# Mutating a minibinder against RNA 2',3'-cyclic phosphodiesterase

The target is RNA 2',3'-cyclic phosphodiesterase from Actinomycetota: MPERKIRLFVAMDIPDDIRGLLSDSMTELEGTLSRARWVKAENLHLTLKFIGYLEREKFEKLSAEVCKAAERAPGFRARFGKPGAFPTQRRARVMWIGMEEGSEEARKIAMKLDARLEKLGVKREKRPFAGHLTLARLKEPIDCADYLENLGNRLEGLENMPFDVREITLYESILSSKGPTYDPLERVQLKVK

The starting binder: NKLNLLFIYLKEEFPFESVEDILEKFFKKLEKLIDNKESKKVIKKLVDEYGEAIFDEIEKHTGNKKKAKEKTKEFKETVYAVLDEIL

Predicted structure:
Amino acid sequence: MPERKIRLFVAMDIPDDIRGLLSDSMTELEGTLSRARWVKAENLHLTLKFIGYLEREKFEKLSAEVCKAAERAPGFRARFGKPGAFPTQRRARVMWIGMEEGSEEARKIAMKLDARLEKLGVKREKRPFAGHLTLARLKEPIDCADYLENLGNRLEGLENMPFDVREITLYESILSSKGPTYDPLERVQLKVK
Amino acid sequence: NKLNLLFIYLKEEFPFESVEDILEKFFKKLEKLIDNKESKKVIKKLVDEYGEAIFDEIEKHTGNKKKAKEKTKEFKETVYAVLDEIL
């Protein structure tokens, strides 16, 4: 069953300097919030389109459609904002960071991907795009108000770290008992301007 | 916007293809009940109905009743936490 299907998503990658800042900040908090499963630095990403399971014989056509969506989308400037929690900071199951700049541009790419991939049987996203970068997951709800304040202080510099988004990546998601592994299958350059 | 985040969260945390279809139907009905300003009792009935559907599907595919129970609890608790914020 798994050999006949491949689990896929498209994401924008995080620049190394931002990845480093996030990783350092998460490491500083790791000891005080030991019940959190912190996302590995190598797995930090911002999903543009979750594809899910696809029949392997459709992969080449799907990859081609991802490339077509990207080549018509201009590169853009992005910037991350302050951390938040889901569902609430008092009963958190996820800590995340959203986009303060570039969210509209990312949304347009997500919409192009959504429309093009529908032709291959990928379900449309019926909800508006919500650009977020997951930092940590919790098995049980935890009051994270103090952790979010601390993390926000450590990540204050993100407001001064805009970056250029010049490519998107098609990933395979391989699930195991040890968590997900994300294998890059195709790196696609956005339109130069 | 909390409902959008809830949908994304649930799709990521329940990575079973057949559960994805269940979640789509759940959210379509949930939004309709919220738009119609239905009582919390009516909405709770929907959440319970779909919690049972999720339990059955996970148990069917994994053979693991304990895991199905844990994931169903996660579904209900997360949905109620969001509803407490928007209702």

Every structure and binding verdict here is computed, not measured.

## The charged contacts

Q: Binder Glu13 and Asp21 form salt bridges with target Arg137 and Lys123, respectively. Where is E13N+D21E predicted to stand against the starting design, our first incumbent?

A: Behind it, with no reliable pose. Asn removes a charge and Glu lengthens a side chain, so either bridge may suffer.

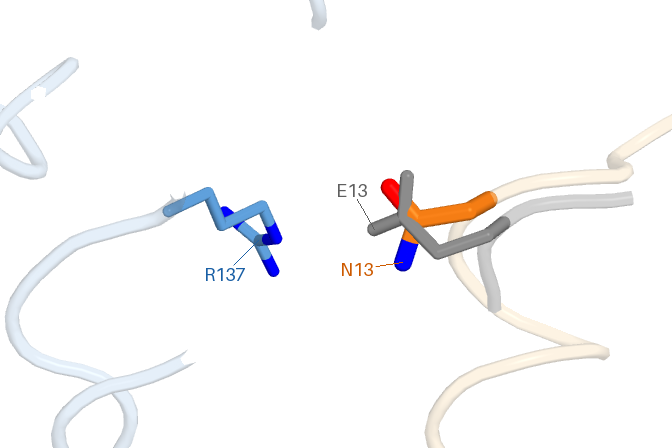
E13N beside target Arg137, with the old side chain gray, the new one orange and target residues blue. These views use one predicted model apiece and draw its polar contacts as dashes; only those that persist from model to model count as bonds in the text.

Q: Binder Asp21 pairs with target Lys123, and binder Glu85 rests on target Thr88. Is D21E+E85M predicted to bind more tightly than the incumbent?

A: No, more weakly. Met85 adds contact with target Pro87, but Glu21 finds no lasting partner, and binder Asp84 loses its bridge to target Arg91. The lost pairings may outweigh the added packing.

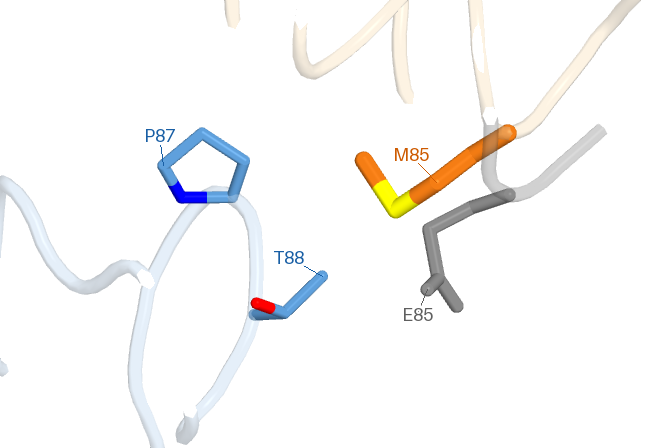
E85M beside target Pro87 and Thr88.

Q: Binder Lys11 bridges to target Glu125, while binder Glu85 lies against target Thr88. Does K11Y+E85N compromise predicted recognition?

A: Yes, and the model cannot place the binder confidently. A rigid ring may fit poorly where flexible Lys sat, though this round cannot separate the mutations.

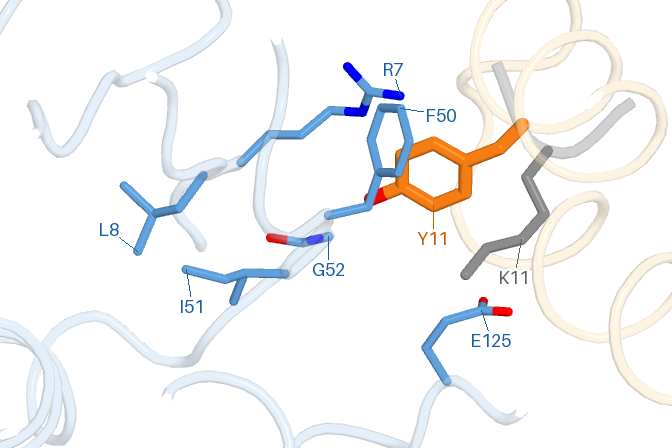
K11Y among target Arg7, Phe50, Ile51 and Glu125.

Q: Binder Glu31 forms a salt bridge with target Arg127. True or false: E31R changes predicted binding very little.

A: False; it deteriorates, and no dependable pose emerges. Reversing the charge probably turns attraction into repulsion.

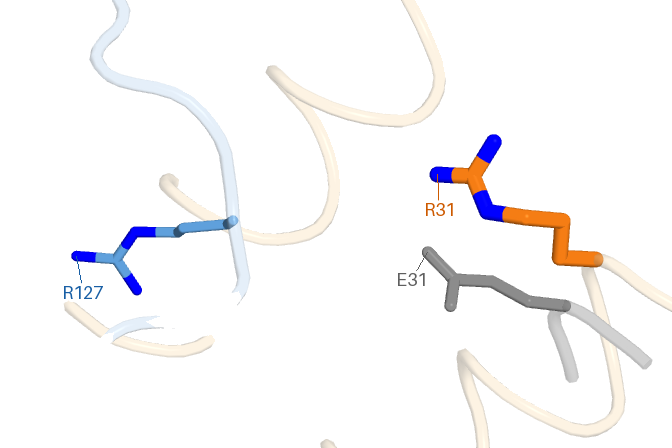
E31R beside target Arg127.

Q: Binder Glu12 bridges to target Arg137, and binder Glu24 grazes target Lys126. Would E12L+E24S be a predicted upgrade?

A: No, a downgrade, with the pose uncertain. Leu cannot balance the arginine's charge, a plausible cost, although Ser24 may contribute. The starting design remains the incumbent.

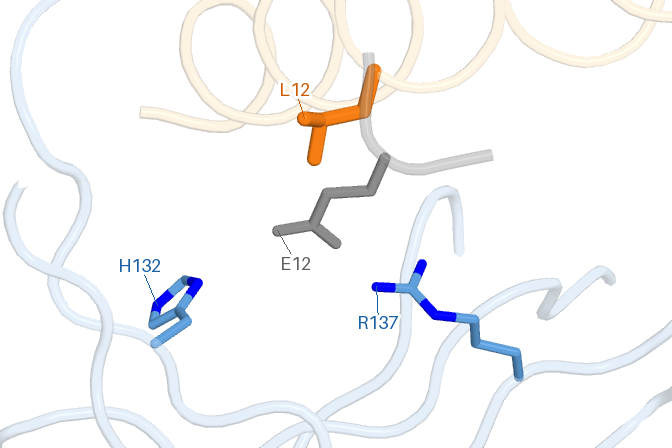
E12L beside target His132 and Arg137.

## Helices 1 and 2 and the loop between them

Q: Binder Leu5 rests on target Phe86, binder Glu20 has no stable partner, and binder Phe27 skims target Arg127. Where does L5M+E20D+F27M stand in predicted binding?

A: Ahead, becoming the incumbent. Met5 reaches target Trp96 as well as Phe86, Asp20 brushes target Gly52 and Tyr53, and Met27 lies against Arg127. Binder Ile8 also gains contact with target His132. Flexible methionines may fit these surfaces better, but no mutation can take the credit alone.

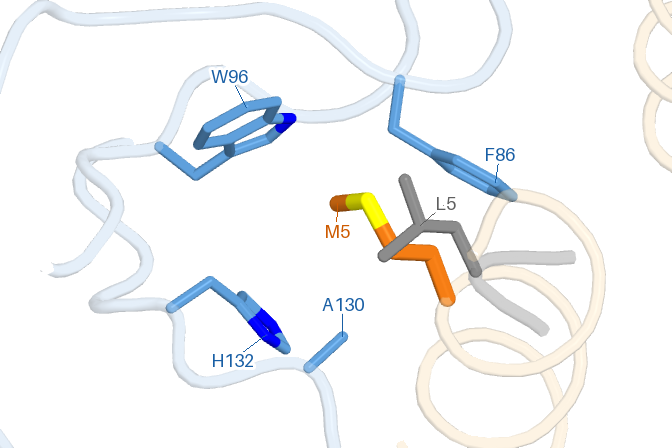
L5M among target Phe86, Trp96, Ala130 and His132.

Q: Binder Ile8 now sits against target His132. Is I8H expected to bind more tightly?

A: Yes, and it is carried forward. His8 only grazes target Glu125, and binder Met27 loses its packing on target Arg127, so the contacts do not explain the gain. A polar ring may simply suit this partly charged neighbourhood.

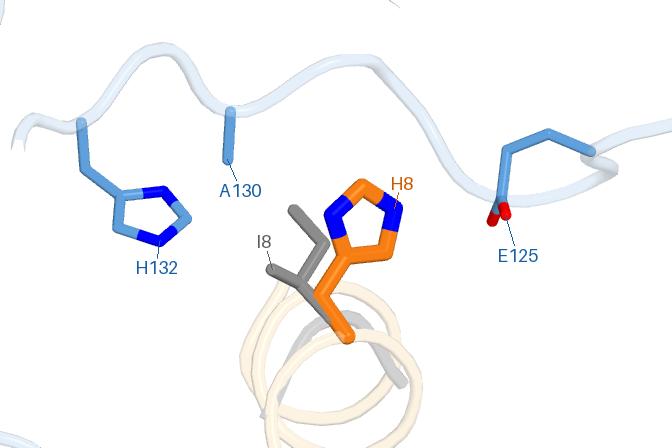
I8H near target Glu125, Ala130 and His132.

Q: Binder Glu17 packs against target Lys5 and Tyr53, bridging to the lysine, and binder Glu85 touches target Thr88. Does E17D+E85M compromise predicted recognition?

A: Yes. Asp17 keeps the same contacts and Met85 again adds target Pro87, leaving no evident cause. Both variants carrying E85M fall behind, but each includes another mutation.

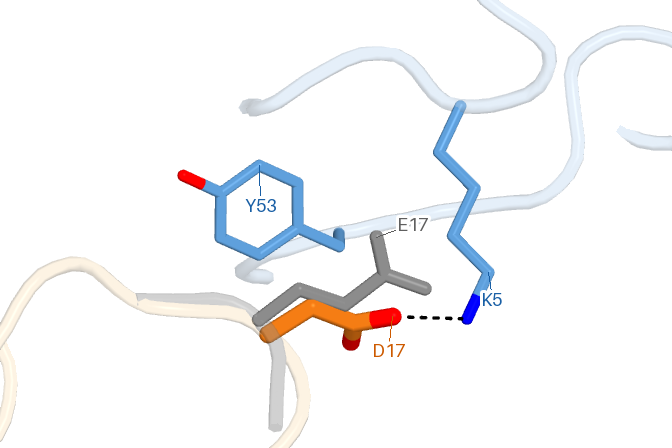
E17D beside target Lys5 and Tyr53.

Q: Binder Lys11 now lies on target Phe50, its backbone hydrogen-bonded to target Arg7. True or false: K11F changes predicted binding very little.

A: False; it deteriorates sharply, and no confident placement is found. This mutation stands alone and echoes Tyr11, suggesting that the site accommodates a slender chain but not an aromatic ring.

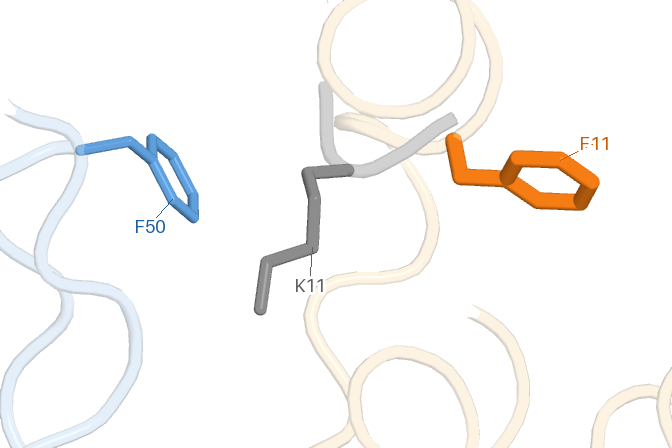
K11F beside target Phe50, with the variant laid onto the earlier design's pose.

Q: Binder Glu17 bridges to target Lys5 and, like binder Asp20, contacts target Tyr53. Would swapping in E17Q+D20Y upgrade predicted binding?

A: No, it is a downgrade. Gln17 holds no lasting contact, Tyr20 lies against target Lys123, and binder Met5 leaves target His132. New bridges from binder Lys11 and Glu24 to target Glu125 and Lys123 apparently cannot compensate for releasing the Lys5 and Tyr53 patch.

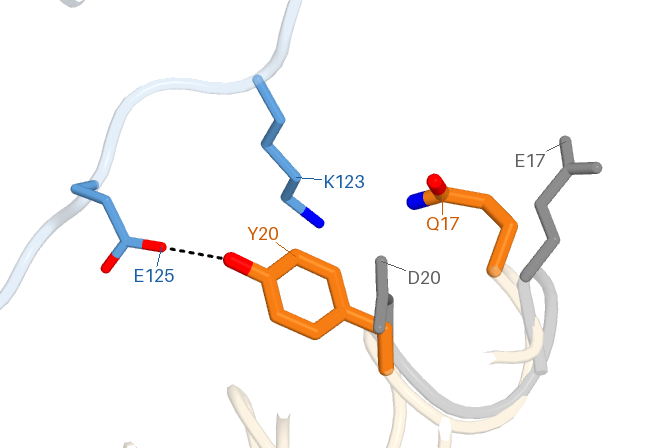
E17Q+D20Y with target Lys123 and Glu125, the old binder laid onto the new pose.

Q: Binder Phe7 rests on target Glu125, while binder Pro15 touches target Leu175 and makes a backbone hydrogen bond to target Tyr53. Where is F7Y+P15E predicted to stand?

A: Behind the incumbent. Tyr7 shifts to target Arg127 and Glu15 disengages. Binder Lys11, Glu12 and Glu17 also lose contacts with target Arg7, Arg137 and Lys5, respectively. Proline's rigidity may shape the loop and position its neighbours, although Tyr7 could share the blame.

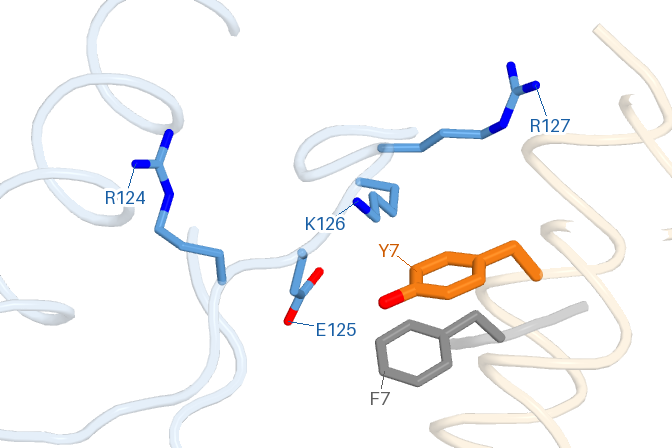
F7Y beside target Arg124, Glu125, Lys126 and Arg127.

Q: Binder Met5 nestles against target Phe86, Trp96 and His132, and binder His8 skims target Glu125. Does M5W+H8E bind more tightly in the model?

A: No, more weakly. Trp5 gains no new partners, Glu8 only brushes His132, and binder Thr78 loses its hydrogen bond to target Arg93. The bulky ring may nudge the binder, or Glu125 may repel the new acid.

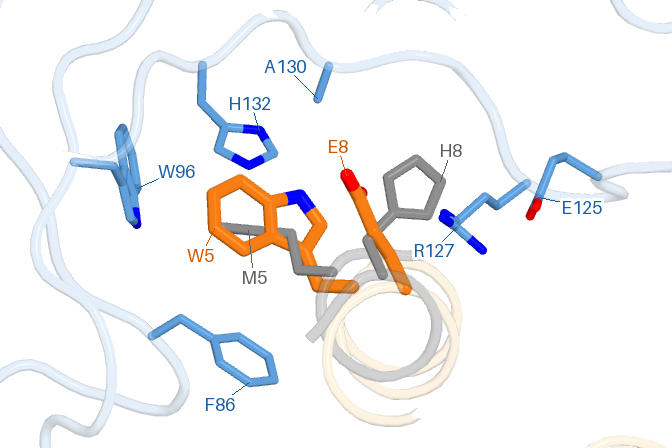
M5W+H8E among target Phe86, Trp96, Glu125 and His132.

## Helix 4 and the target's Pro87

Q: Binder Phe16, in the loop, grazes target Tyr53, and binder Ala81, on helix 4, touches target Pro87. Does F16Y+A81I compromise predicted recognition?

A: No, recognition improves, making this the incumbent. Tyr16 still only grazes Tyr53, whereas Ile81 spans target Pro87, Arg91 and Pro141. Filling that space plausibly helps, despite binder Thr78 losing its hydrogen bond to target Arg93, but neither mutation is tested alone.

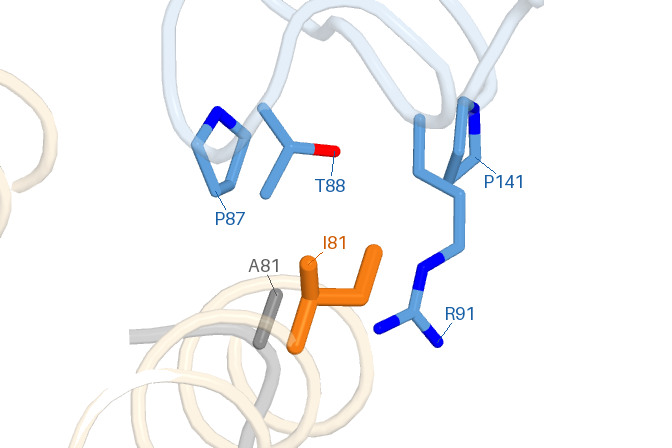
A81I among target Pro87, Thr88, Arg91 and Pro141.

## Around the target's Arg137 and Phe50

Q: Binder Glu13 bridges to target Arg37 and Arg137, and binder Met27 skims target Arg127. True or false: E13Q+M27E changes predicted binding very little.

A: True, so the incumbent stays. Gln13 keeps only faint contact with its arginines, while Glu27 forms a bridge to Arg127. The gain may offset the loss.

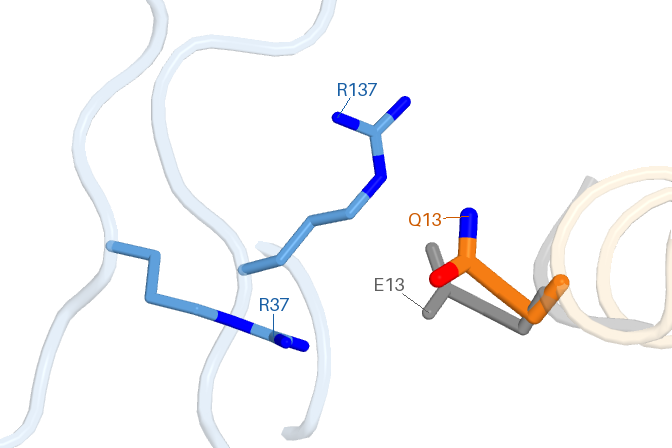
E13Q beside target Arg37 and Arg137.

Q: Binder Glu12 and Glu13 both pair with target Arg137, and Glu13 also with target Arg37. Would E12Y+E13K be a predicted upgrade?

A: No, a large downgrade. Tyr12 packs against and hydrogen-bonds to Arg137, but Lys13 finds no stable partner. Removing both acids and putting a positive charge near the arginines probably outweighs the contacts gained elsewhere.

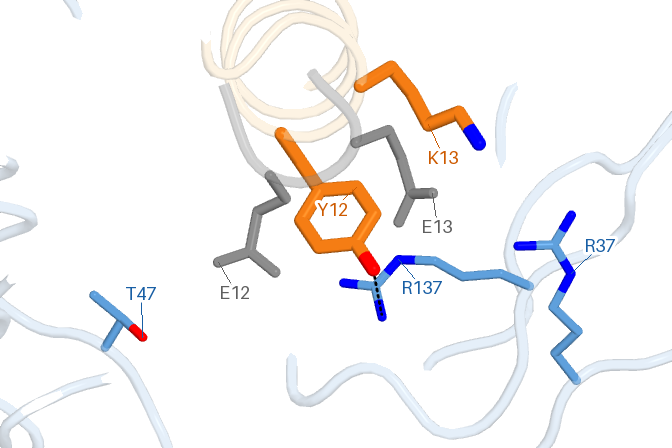
E12Y+E13K near target Arg37, Thr47 and Arg137.

Q: Binder Lys11 lies on target Phe50, and binder Glu24 against target Lys123. Where does K11M+E24K stand in predicted binding?

A: Ahead, and both mutations are kept. Met11 retains Phe50 and shows the backbone hydrogen bond to target Arg7, while Lys24 retains Lys123 and hydrogen-bonds to the backbone of target Ile51. Binder Asn1 and Asn4 gain contacts with target Arg127, though binder Glu31 loses its bridge there. Met may offer Lys's slender shape without burying a charge, but the benefit belongs to the pair.

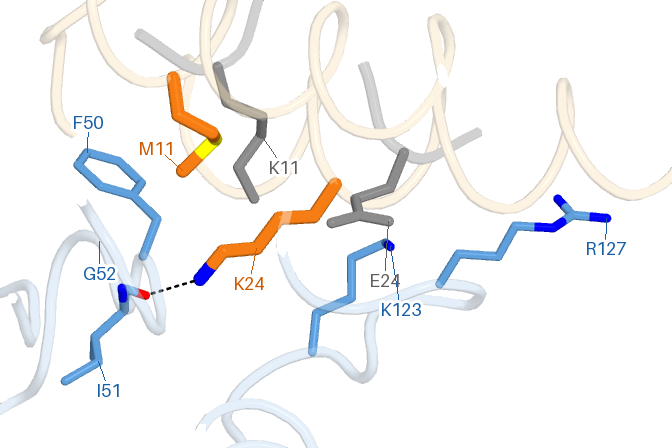
K11M+E24K among target Phe50, Ile51, Gly52, Lys123 and Arg127.

## The whole interface

The best design carries L5M+I8H+K11M+F16Y+E20D+E24K+F27M+A81I and is predicted to bind far better than the start, with a confidently modelled interface.

Its sequence: NKLNMLFHYLMEEFPYESVDDILKKFMKKLEKLIDNKESKKVIKKLVDEYGEAIFDEIEKHTGNKKKAKEKTKEFKETVYIVLDEIL

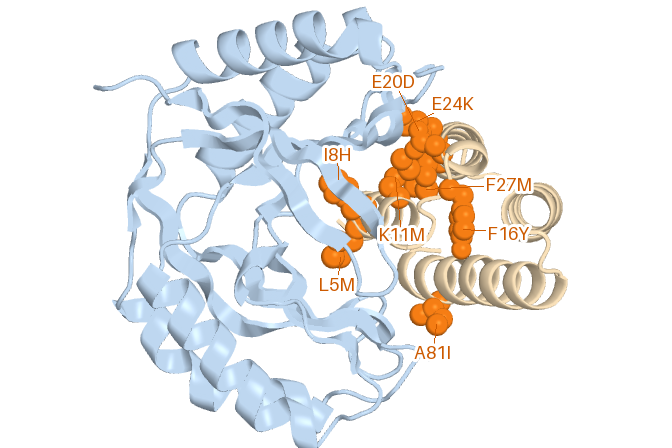
The final complex, with the target pale blue, the binder pale orange and side chains that differ from the start as orange spheres.

The predictions favor nonpolar cover for the target's Phe86 and Pro87, supplied by binder Met5, Leu6, Tyr9, Ile81 and Val82. They favor a flexible, unbranched residue at binder position 11 against target Phe50, and His over Ile at position 8, where it ends up hydrogen-bonded to target Glu125.

Around these, the favored designs keep acids at binder positions 12 and 13 for target Arg137, at 17 for target Lys5, and at 77 and 84 for target Arg93 and Arg91. Binder Pro15 and Asp20 hold target Tyr53, and binder Lys24 reaches the backbone of target Ile51.

The clearest predicted liabilities are an aromatic ring at binder position 11, Arg at 31, and losing the acids at 12 and 13 together. Replacing Pro15 or Glu17, lengthening Asp21 and enlarging Met5 also look unfavorable, though those changes appear only alongside other mutations.